# Tuning an antibody against a methyltransferase-domain protein

Our target is a Pezizomycotina protein containing a methylated-DNA-[protein]-cysteine S-methyltransferase DNA-binding domain: MPRTDEAEWWFNAVYEAVREIPPGCVTSYGHIALLLGYPKRPRQVGVCLKHLPAEEGEDFFHSGNVPWQRVVNSKGMVSHRGPGSAERQAEALRAEGVEVQSDSMGEFYVDVARYGWFPDRLPSEVLEEDAEEEEEV

Our starting binder is this antibody Fv: VH: QVQLVQSGAEVKKPGASVKVSCKAFGYLSIEDTFHWVRQAPGQGLEWVGWIVFHYDVLRYAQKFQGRVTMTRDTSISTAYMELSRLRSDDTAVYYCARADYDEDELDISWGQGTMVTVSS VL: DIQMTQSPSSVSASVGDRVTIACQASQYIGDALNWYQQRPGKAPQLLIYAADKLASGVPSRFSGSGSGTDFTLTINSLQPEDFATYYCQQDYSEEDTFGGGTKLEIK

The predicted pose of the binder on its target:
């Protein structure tokens, strides 16, 4: 039996984590999964991004407020999340000043050594700890 | 392709410790996870733990809590597993495995195994 | 902790046969189920991940199915190199758990 409340929590956690990626940077599906405490779940991060609603709806998280373009695979390659999605992702990254190259097979990739963002913890988690320490003093 | 080479066979007495190394050749991604899995003679596979190679994030199987330590040295692409207070039932082949958990693919490379024999 | 139960523990079959191996999780794991092949004296090798996806280089006679708690590995038209031990393994939880294994022997 599927666990609807658990799935909803996961989708929201992924979208919030992706919103923390700085402009002009990329990270990987695996690193988002790692930051959320589930390093073995990069595929489930991908499911969340594949199903991100369009901005025109009434969903809280959507393509206009979740920077879906900033997530690439572990090799820096742009994933195929649906028809034309890789081209749109490359365009969105280039609009942020991220260089996106294509290979002889027509796949898009980003230089992860140059544009990668791989913190140990989410910035929001660091700020929460600092605030909690100040309240306790 | 990532190739893993493990340290050689060890013979230990009960109460001693053993440290097995696993050196990777080839490209490791930032989120690569190293697993340690053991197999006693004639038995099935038993998971010992995993460590994310580039970050000090790890989990041990509850059975080994307090006796196992997993570490890594990123400068030489090597993962380590140390098992202390050895018992005769720790006699097994110890495998390292590198797992690249990616969005649409799983790639696993295995070391050749390290025989650890614990006898008086 | 999630227990993985494999059945049968062994099976005898002939080259050309079709074999199925079952794996049951003690709780819901979605599709987070991998299958490994281990030939005698060798390290295990990944066959199937995410319940039904073939690992790179694995022949198409291998297939996986299932989700939730019940999973199946199917080998169509057995070849001599397929006589080995097969393990399921869940990667849903923080601890990985292997099934007990199924030894596939030549009849």
């Amino acid at each position: 039996m599927p666990r609807t409340d658990e799935a909803e929590w996961w989708f929201n956690a992924v979208y919030e984590a992706v919103r923390e990626i700085p402009p002009g940077c990329v990270t990987s599906y695996g690193h988002i999964a790692l930051l959320l405490g589930y390093p073995k779940r990069p595929r489930q991060v991908g499911v969340c991004l594949k199903h991100l609603p369009a901005e025109e709806g009434e969903d809280f998280f959507h393509s206009g407020n979740v920077p879906w373009q900033r997530v690439v695979n572990s090799k820096g390659m742009v994933s195929h999340r649906g028809p034309g999605s890789a081209e749109r992702q490359a365009e969105a990254l280039r609009a942020e000043g991220v260089e996106v190259q294509s290979d002889s097979m027509g796949e898009f990739y980003v230089d992860v050594a140059r544009y990668g963002w791989f913190p140990d913890r989410l910035p929001s988690e660091v700020l929460e700890e600092d605030a909690e320490e100040e309240e306790e003093v | 392709q990532v190739q893993l080479v493990q340290s050689g066979a060890e013979v230990k007495k009960p109460g001693a410790s053993v440290k097995v190394s696993c050196k990777a050749f080839g490209y490791l991604s930032i989120e690569d996870t190293f697993h340690w899995v053991r197999q006693a003679p004639g038995q099935g596979l038993e998971w010992v733990g995993w460590i994310v190679f580039h970050y000090d994030v790890l989990r041990y199987a509850q059975k080994f809590q307090g006796r196992v330590t997993m570490t890594r040295d990123t400068s030489i692409s090597t993962a380590y597993m140390e098992l202390s207070r050895l018992r005769s039932d720790d006699t097994a082949v110890y495998y390292c495995a590198r797992a690249d958990y990616d969005e649409d693919e799983l790639d696993i490379s295995w070391g050749q195994g390290t025989m650890v024999t614990v006898s008086s | 902790d999630i227990q993985m139960t494999q059945s049968p523990s062994s099976v005898s079959a002939s080259v050309g046969d079709r074999v199925t191996i079952a794996c049951q999780a003690s709780q819901y794991i979605g599709d987070a189920l991998n299958w490994y092949q281990q030939r005698p004296g060798k390290a295990p090798q990944l066959l199937i991940y995410a319940a039904d996806k073939l690992a790179s280089g694995v022949p198409s006679r291998f297939s996986g199915s299932g989700s939730g708690t019940d999973f199946t590995l199917t080998i169509n038209s057995l070849q001599p190199e397929d006589f080995a031990t097969y393990y399921c393994q869940q990667d849903y939880s923080e601890e990985d758990t292997f099934g007990g294994g199924t030894k596939l022997e030549i009849k």

The site centres on the target's stretch from Tyr29 to Gly46, where a loop joins helical segments, with Asn73 to Ser79 and Phe118 to Asp120 alongside. Notice its positive charges: Lys40, Arg41, Arg43 and Lys75.

All structures and binding effects here come from computation, not measurement. Binder residues are marked heavy or light and numbered sequentially along each chain. Each round modifies the best design so far, which we call the reference.

## 1. Heavy E103L

We begin in CDR-H3, where heavy Glu103 rests against target Tyr29. The predicted call on E103L: worse. Leucine cannot be placed reliably, so contacts offer no explanation.

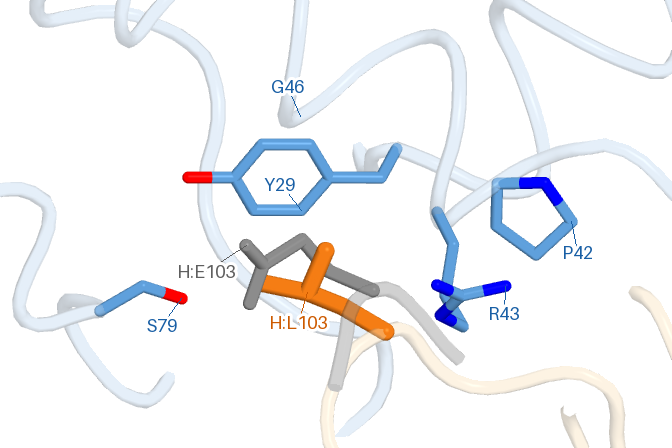
Heavy E103L, with the old side chain gray, the new one orange, and target residues including Tyr29 and Ser79 blue. Throughout, dashed lines are the polar contacts of just the one model drawn; the text goes by what most predictions agree on, which may be fewer bonds.

## 2. Heavy D102W

Next door, heavy Asp102 hydrogen-bonds to the backbone and side chain of target Ser74. Grafting D102W onto the reference loosens its predicted grip. The pose is uncertain, but bulky tryptophan probably cannot reproduce those bonds.

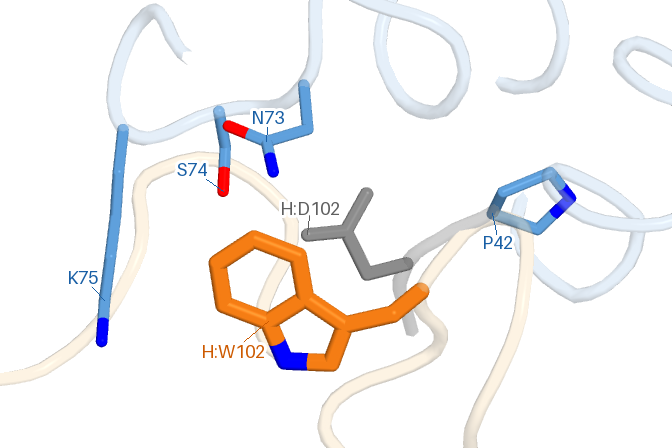
Heavy D102W beside target Asn73, Ser74 and Lys75.

## 3. Light A50S

Light Ala50, in CDR-L2, lies against target Arg43. If we introduce A50S, we see looser predicted binding. Without a trustworthy pose, the reason stays open.

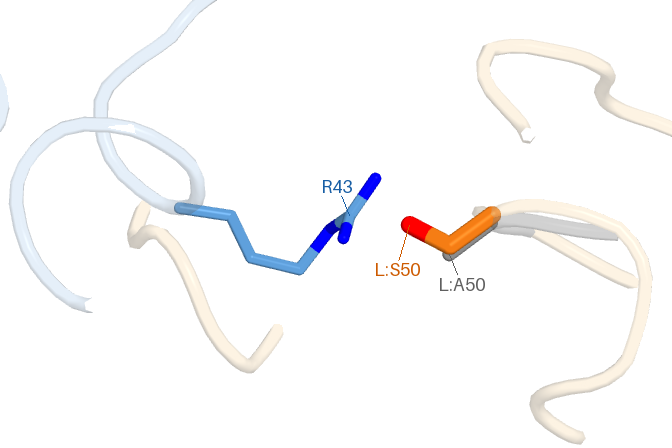
Light A50S, overlaid on the earlier design's pose, near target Arg43.

## 4. Heavy E31M

In CDR-H1, heavy Glu31 hydrogen-bonds to target Ser28 and contacts Gly30. The computed verdict on E31M: worse. Methionine's placement is unclear, though it may give up that bond without a compensating fit.

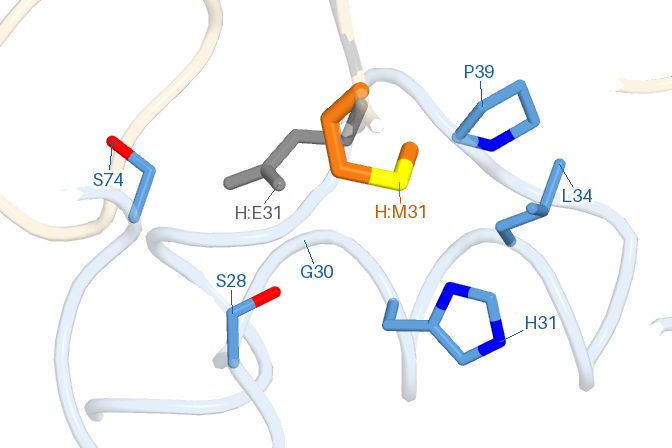
Heavy E31M near target Ser28, Gly30 and Leu34.

## 5. Light E94L

Light Glu94, in CDR-L3, only grazes target Gly37 and Lys40. Grafting on E94L improves the modelled grip, and this becomes our reference. Leucine settles against target Tyr38, suggesting that nonpolar contact is worth more here than a poorly engaged charge.

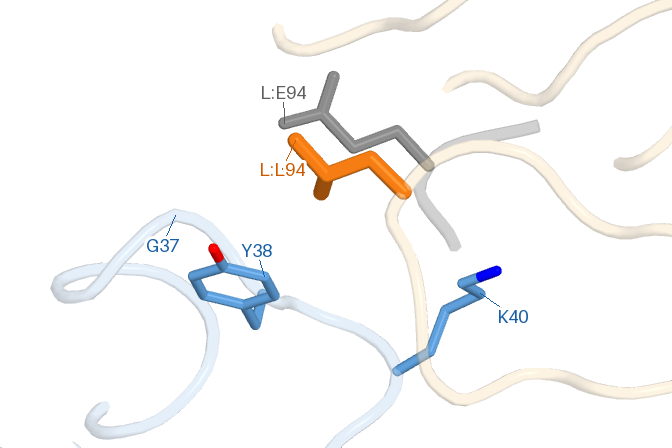
Light E94L with target Gly37, Tyr38 and Lys40.

## 6. Heavy W50E

Heavy Trp50, in CDR-H2, leans on target Pro39. Introduce W50E, and predicted binding is far looser. Glutamate forms a salt bridge with target Lys40, but light Ser93 loses its backbone hydrogen bond to that lysine. The new charge pair apparently cannot replace that bond and the ring against proline.

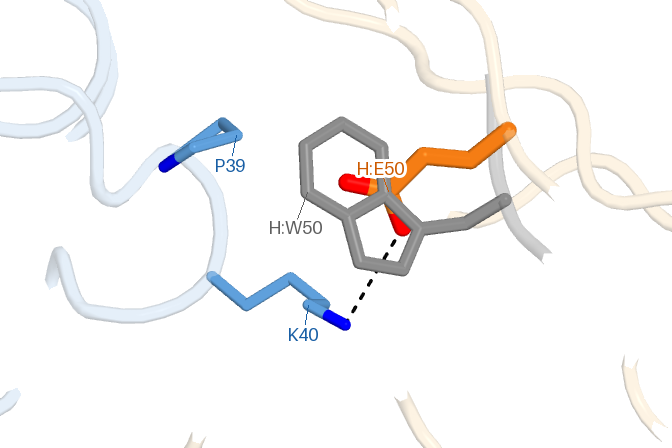
Heavy W50E beside target Pro39 and Lys40.

## 7. Light D96G

In CDR-L3, light Asp96 makes a salt bridge with target Lys40. The predicted call on D96G: far worse. Glycine hardly reaches the lysine, which pairs with light Asp91 instead. The bridge's location may matter, or glycine may make the loop too flexible.

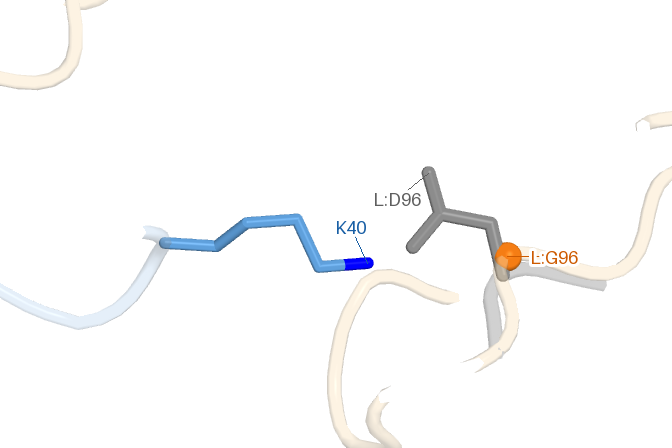
Light D96G with target Lys40.

## 8. Light D91N

Light Asp91 also sits against target Lys40. Adding D91N to the reference weakens its computed grip. Asparagine only brushes the lysine, and light Lys53 now lies near the like-charged target Arg43. Removing an acid plausibly worsens the charge match.

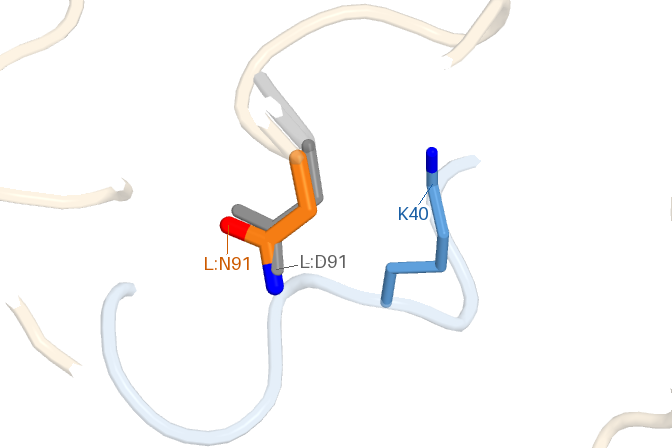
Light D91N beside target Lys40.

## 9. Heavy Y55N

Heavy Tyr55, in CDR-H2, contacts target His31 and Leu34. If we introduce Y55N, predicted binding holds about steady, and we keep tyrosine. Asparagine merely skims Leu34, so the ring's packing seems dispensable.

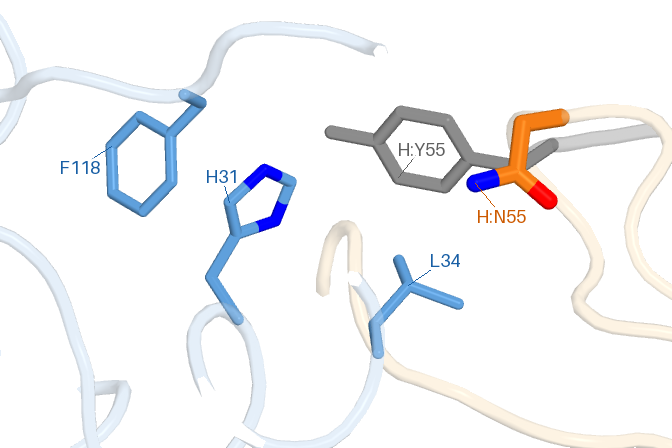
Heavy Y55N near target His31, Leu34 and Phe118.

## 10. Heavy Y101S

Heavy Tyr101, in CDR-H3, lies against target Lys40 and Pro42. The computed verdict on Y101S: better, so we carry it forward. Serine retains only Pro42; meanwhile light Tyr92 gains packing against target Glu6, and light Asp91 loses its packing against Lys40. These shifts do not clearly explain the gain.

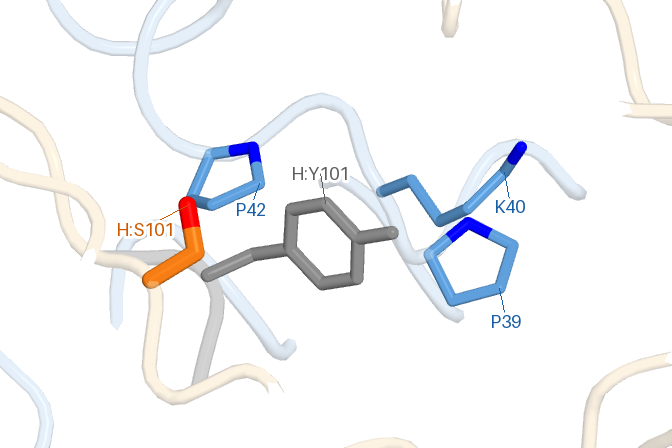
Heavy Y101S with target Pro39, Lys40 and Pro42.

## 11. Light L94E

Light Leu94 rests on target Tyr38. Grafting on the reversal, L94E, loosens the predicted grip, so leucine stays. Glutamate again scarcely meets target Gly37 and Lys40. Heavy Asp102 gains contacts with target Asn73 and Ser74, but losing Tyr38 appears to outweigh them.

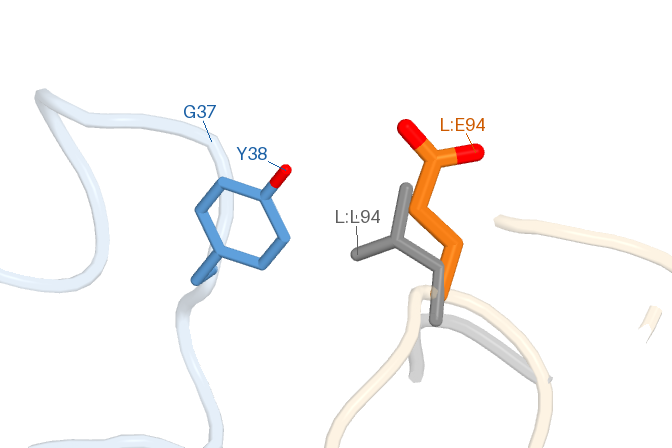
Light L94E beside target Gly37 and Tyr38.

## 12. Heavy S29F + E31V + D100H

Heavy Ser29 grazes target Ser74 and Lys75, heavy Glu31 engages target Ser28 and Gly30, and heavy Asp100 forms a salt bridge with Lys75. If we introduce S29F + E31V + D100H, we see tighter predicted binding and have a new reference.

Phenylalanine now lies against Ser74 and Lys75, valine against Gly30 and Leu34, and histidine just reaches Ser74. Heavy Asp102 also picks up target Asn73 and hydrogen bonds to Ser74. Added packing may outweigh the lost polar interactions, but we cannot credit any single mutation.

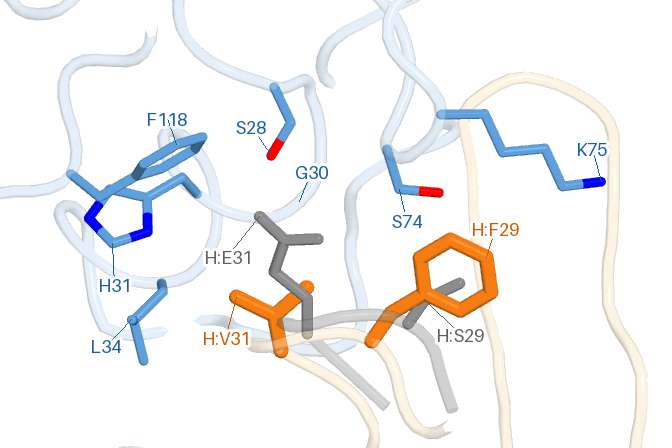
Heavy S29F + E31V with target residues including Gly30, Leu34, Ser74 and Lys75.

## 13. Heavy H100I

Heavy His100, in CDR-H3, makes only glancing contact with target Ser74. The predicted call on H100I: far worse. Isoleucine finds no stable partner; heavy Val31 gains target His31, while light Tyr92 loses target Glu6. Perhaps histidine supports the loop's shape in a way these contacts miss.

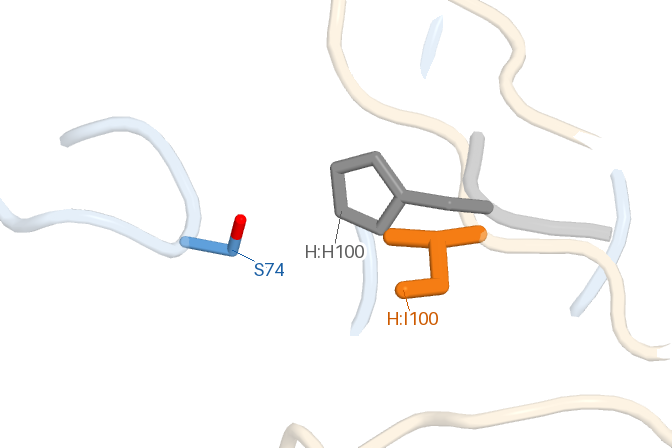
Heavy H100I near target Ser74.

## 14. Heavy Y55R

Heavy Tyr55 now contacts target His31, Leu34 and Asp120 and hydrogen-bonds to the Phe118 backbone. Grafting on Y55R leaves the modelled grip about unchanged, so the reference stands. Arginine keeps the hydrogen bond and forms a salt bridge with Asp120, apparently an even trade for packing.

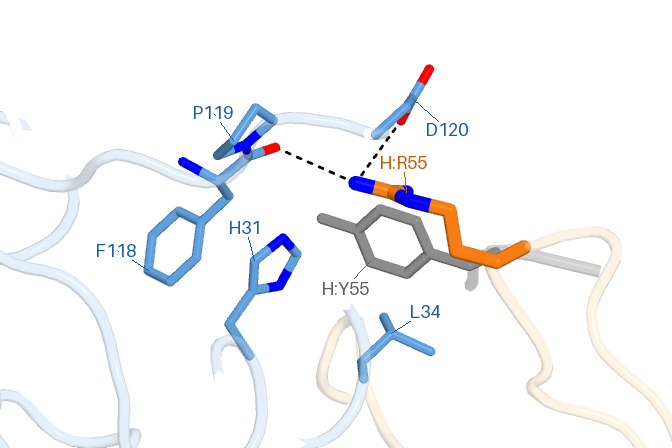
Heavy Y55R with target His31, Leu34, Phe118 and Asp120.

## 15. Light A32V

Light Ala32, in CDR-L1, lightly touches target Arg43 and Gln44. Introduce A32V, and predicted binding is about steady; we keep alanine. Valine is just as peripheral, and a new salt bridge between light Asp91 and target Lys40 brings no evident benefit.

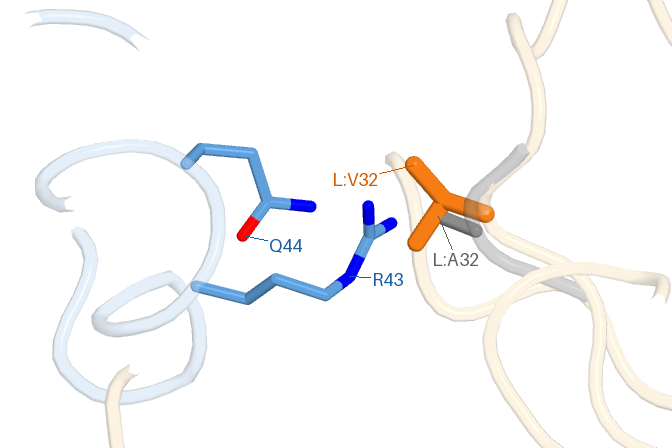
Light A32V beside target Arg43 and Gln44.

## 16. Heavy H100L

We return to heavy His100, at the fringe of target Ser74. The computed verdict on H100L: far worse. Leucine also skims Ser74, and among other shifts heavy Val31 loses target Leu34. Taken with isoleucine, this suggests that aliphatic side chains suit this polar spot poorly.

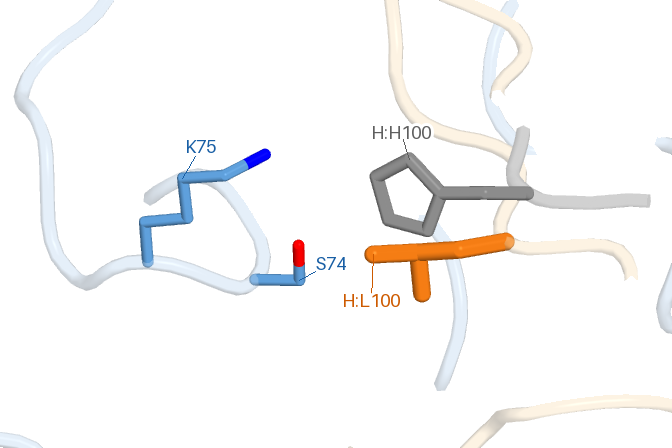
Heavy H100L near target Ser74 and Lys75.

## 17. Heavy S101Y

Heavy Ser101 contacts target Pro42. Grafting S101Y onto the reference improves its predicted grip, and we keep it. Tyrosine again spans target Lys40 and Pro42. Yet serine was preferred in round 10, so the mutations of round 12, one immediately adjacent, may have changed what fits here.

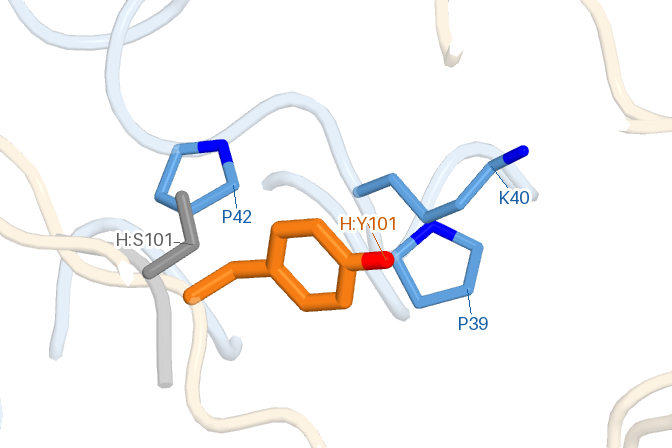
Heavy S101Y with target Pro39, Lys40 and Pro42.

## What this target wants

The best design carries heavy S29F + E31V + D100H and light E94L. Its interface is confidently modelled, and it is predicted to bind far better than the start: VH: QVQLVQSGAEVKKPGASVKVSCKAFGYLFIVDTFHWVRQAPGQGLEWVGWIVFHYDVLRYAQKFQGRVTMTRDTSISTAYMELSRLRSDDTAVYYCARAHYDEDELDISWGQGTMVTVSS VL: DIQMTQSPSSVSASVGDRVTIACQASQYIGDALNWYQQRPGKAPQLLIYAADKLASGVPSRFSGSGSGTDFTLTINSLQPEDFATYYCQQDYSLEDTFGGGTKLEIK

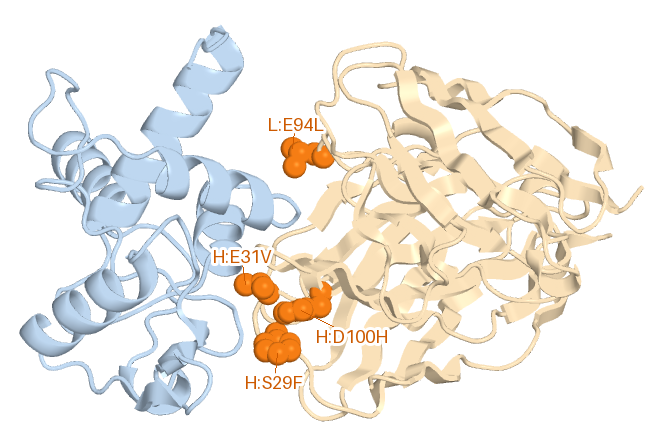
The final complex, with the target pale blue, the binder pale orange, and side chains that differ from the start as orange spheres.

So what do the predictions favor? Around the target's Tyr38, Pro39 and Lys40, they favor nonpolar packing from light Leu94 and heavy Trp50, with acids at light 91 and 96. Target Arg43 meets small light Ala50 and pairs with light Asp31, though that bridge goes untested.

In CDR-H3, they favor polar side chains: in the final model, heavy His100 and Asp102 hydrogen-bond to target Ser74, and heavy Glu103 to target Ser79. Hydrophobic heavy Phe29 and Val31 are supported only as a set with His100, and in their company heavy 101 prefers tyrosine to serine. Heavy 55 and light 32 tolerate the replacements tried.

Above all, the predictions warn against trading heavy Trp50 for an acid, stripping the side chain from light Asp96, or putting leucine or isoleucine at heavy 100.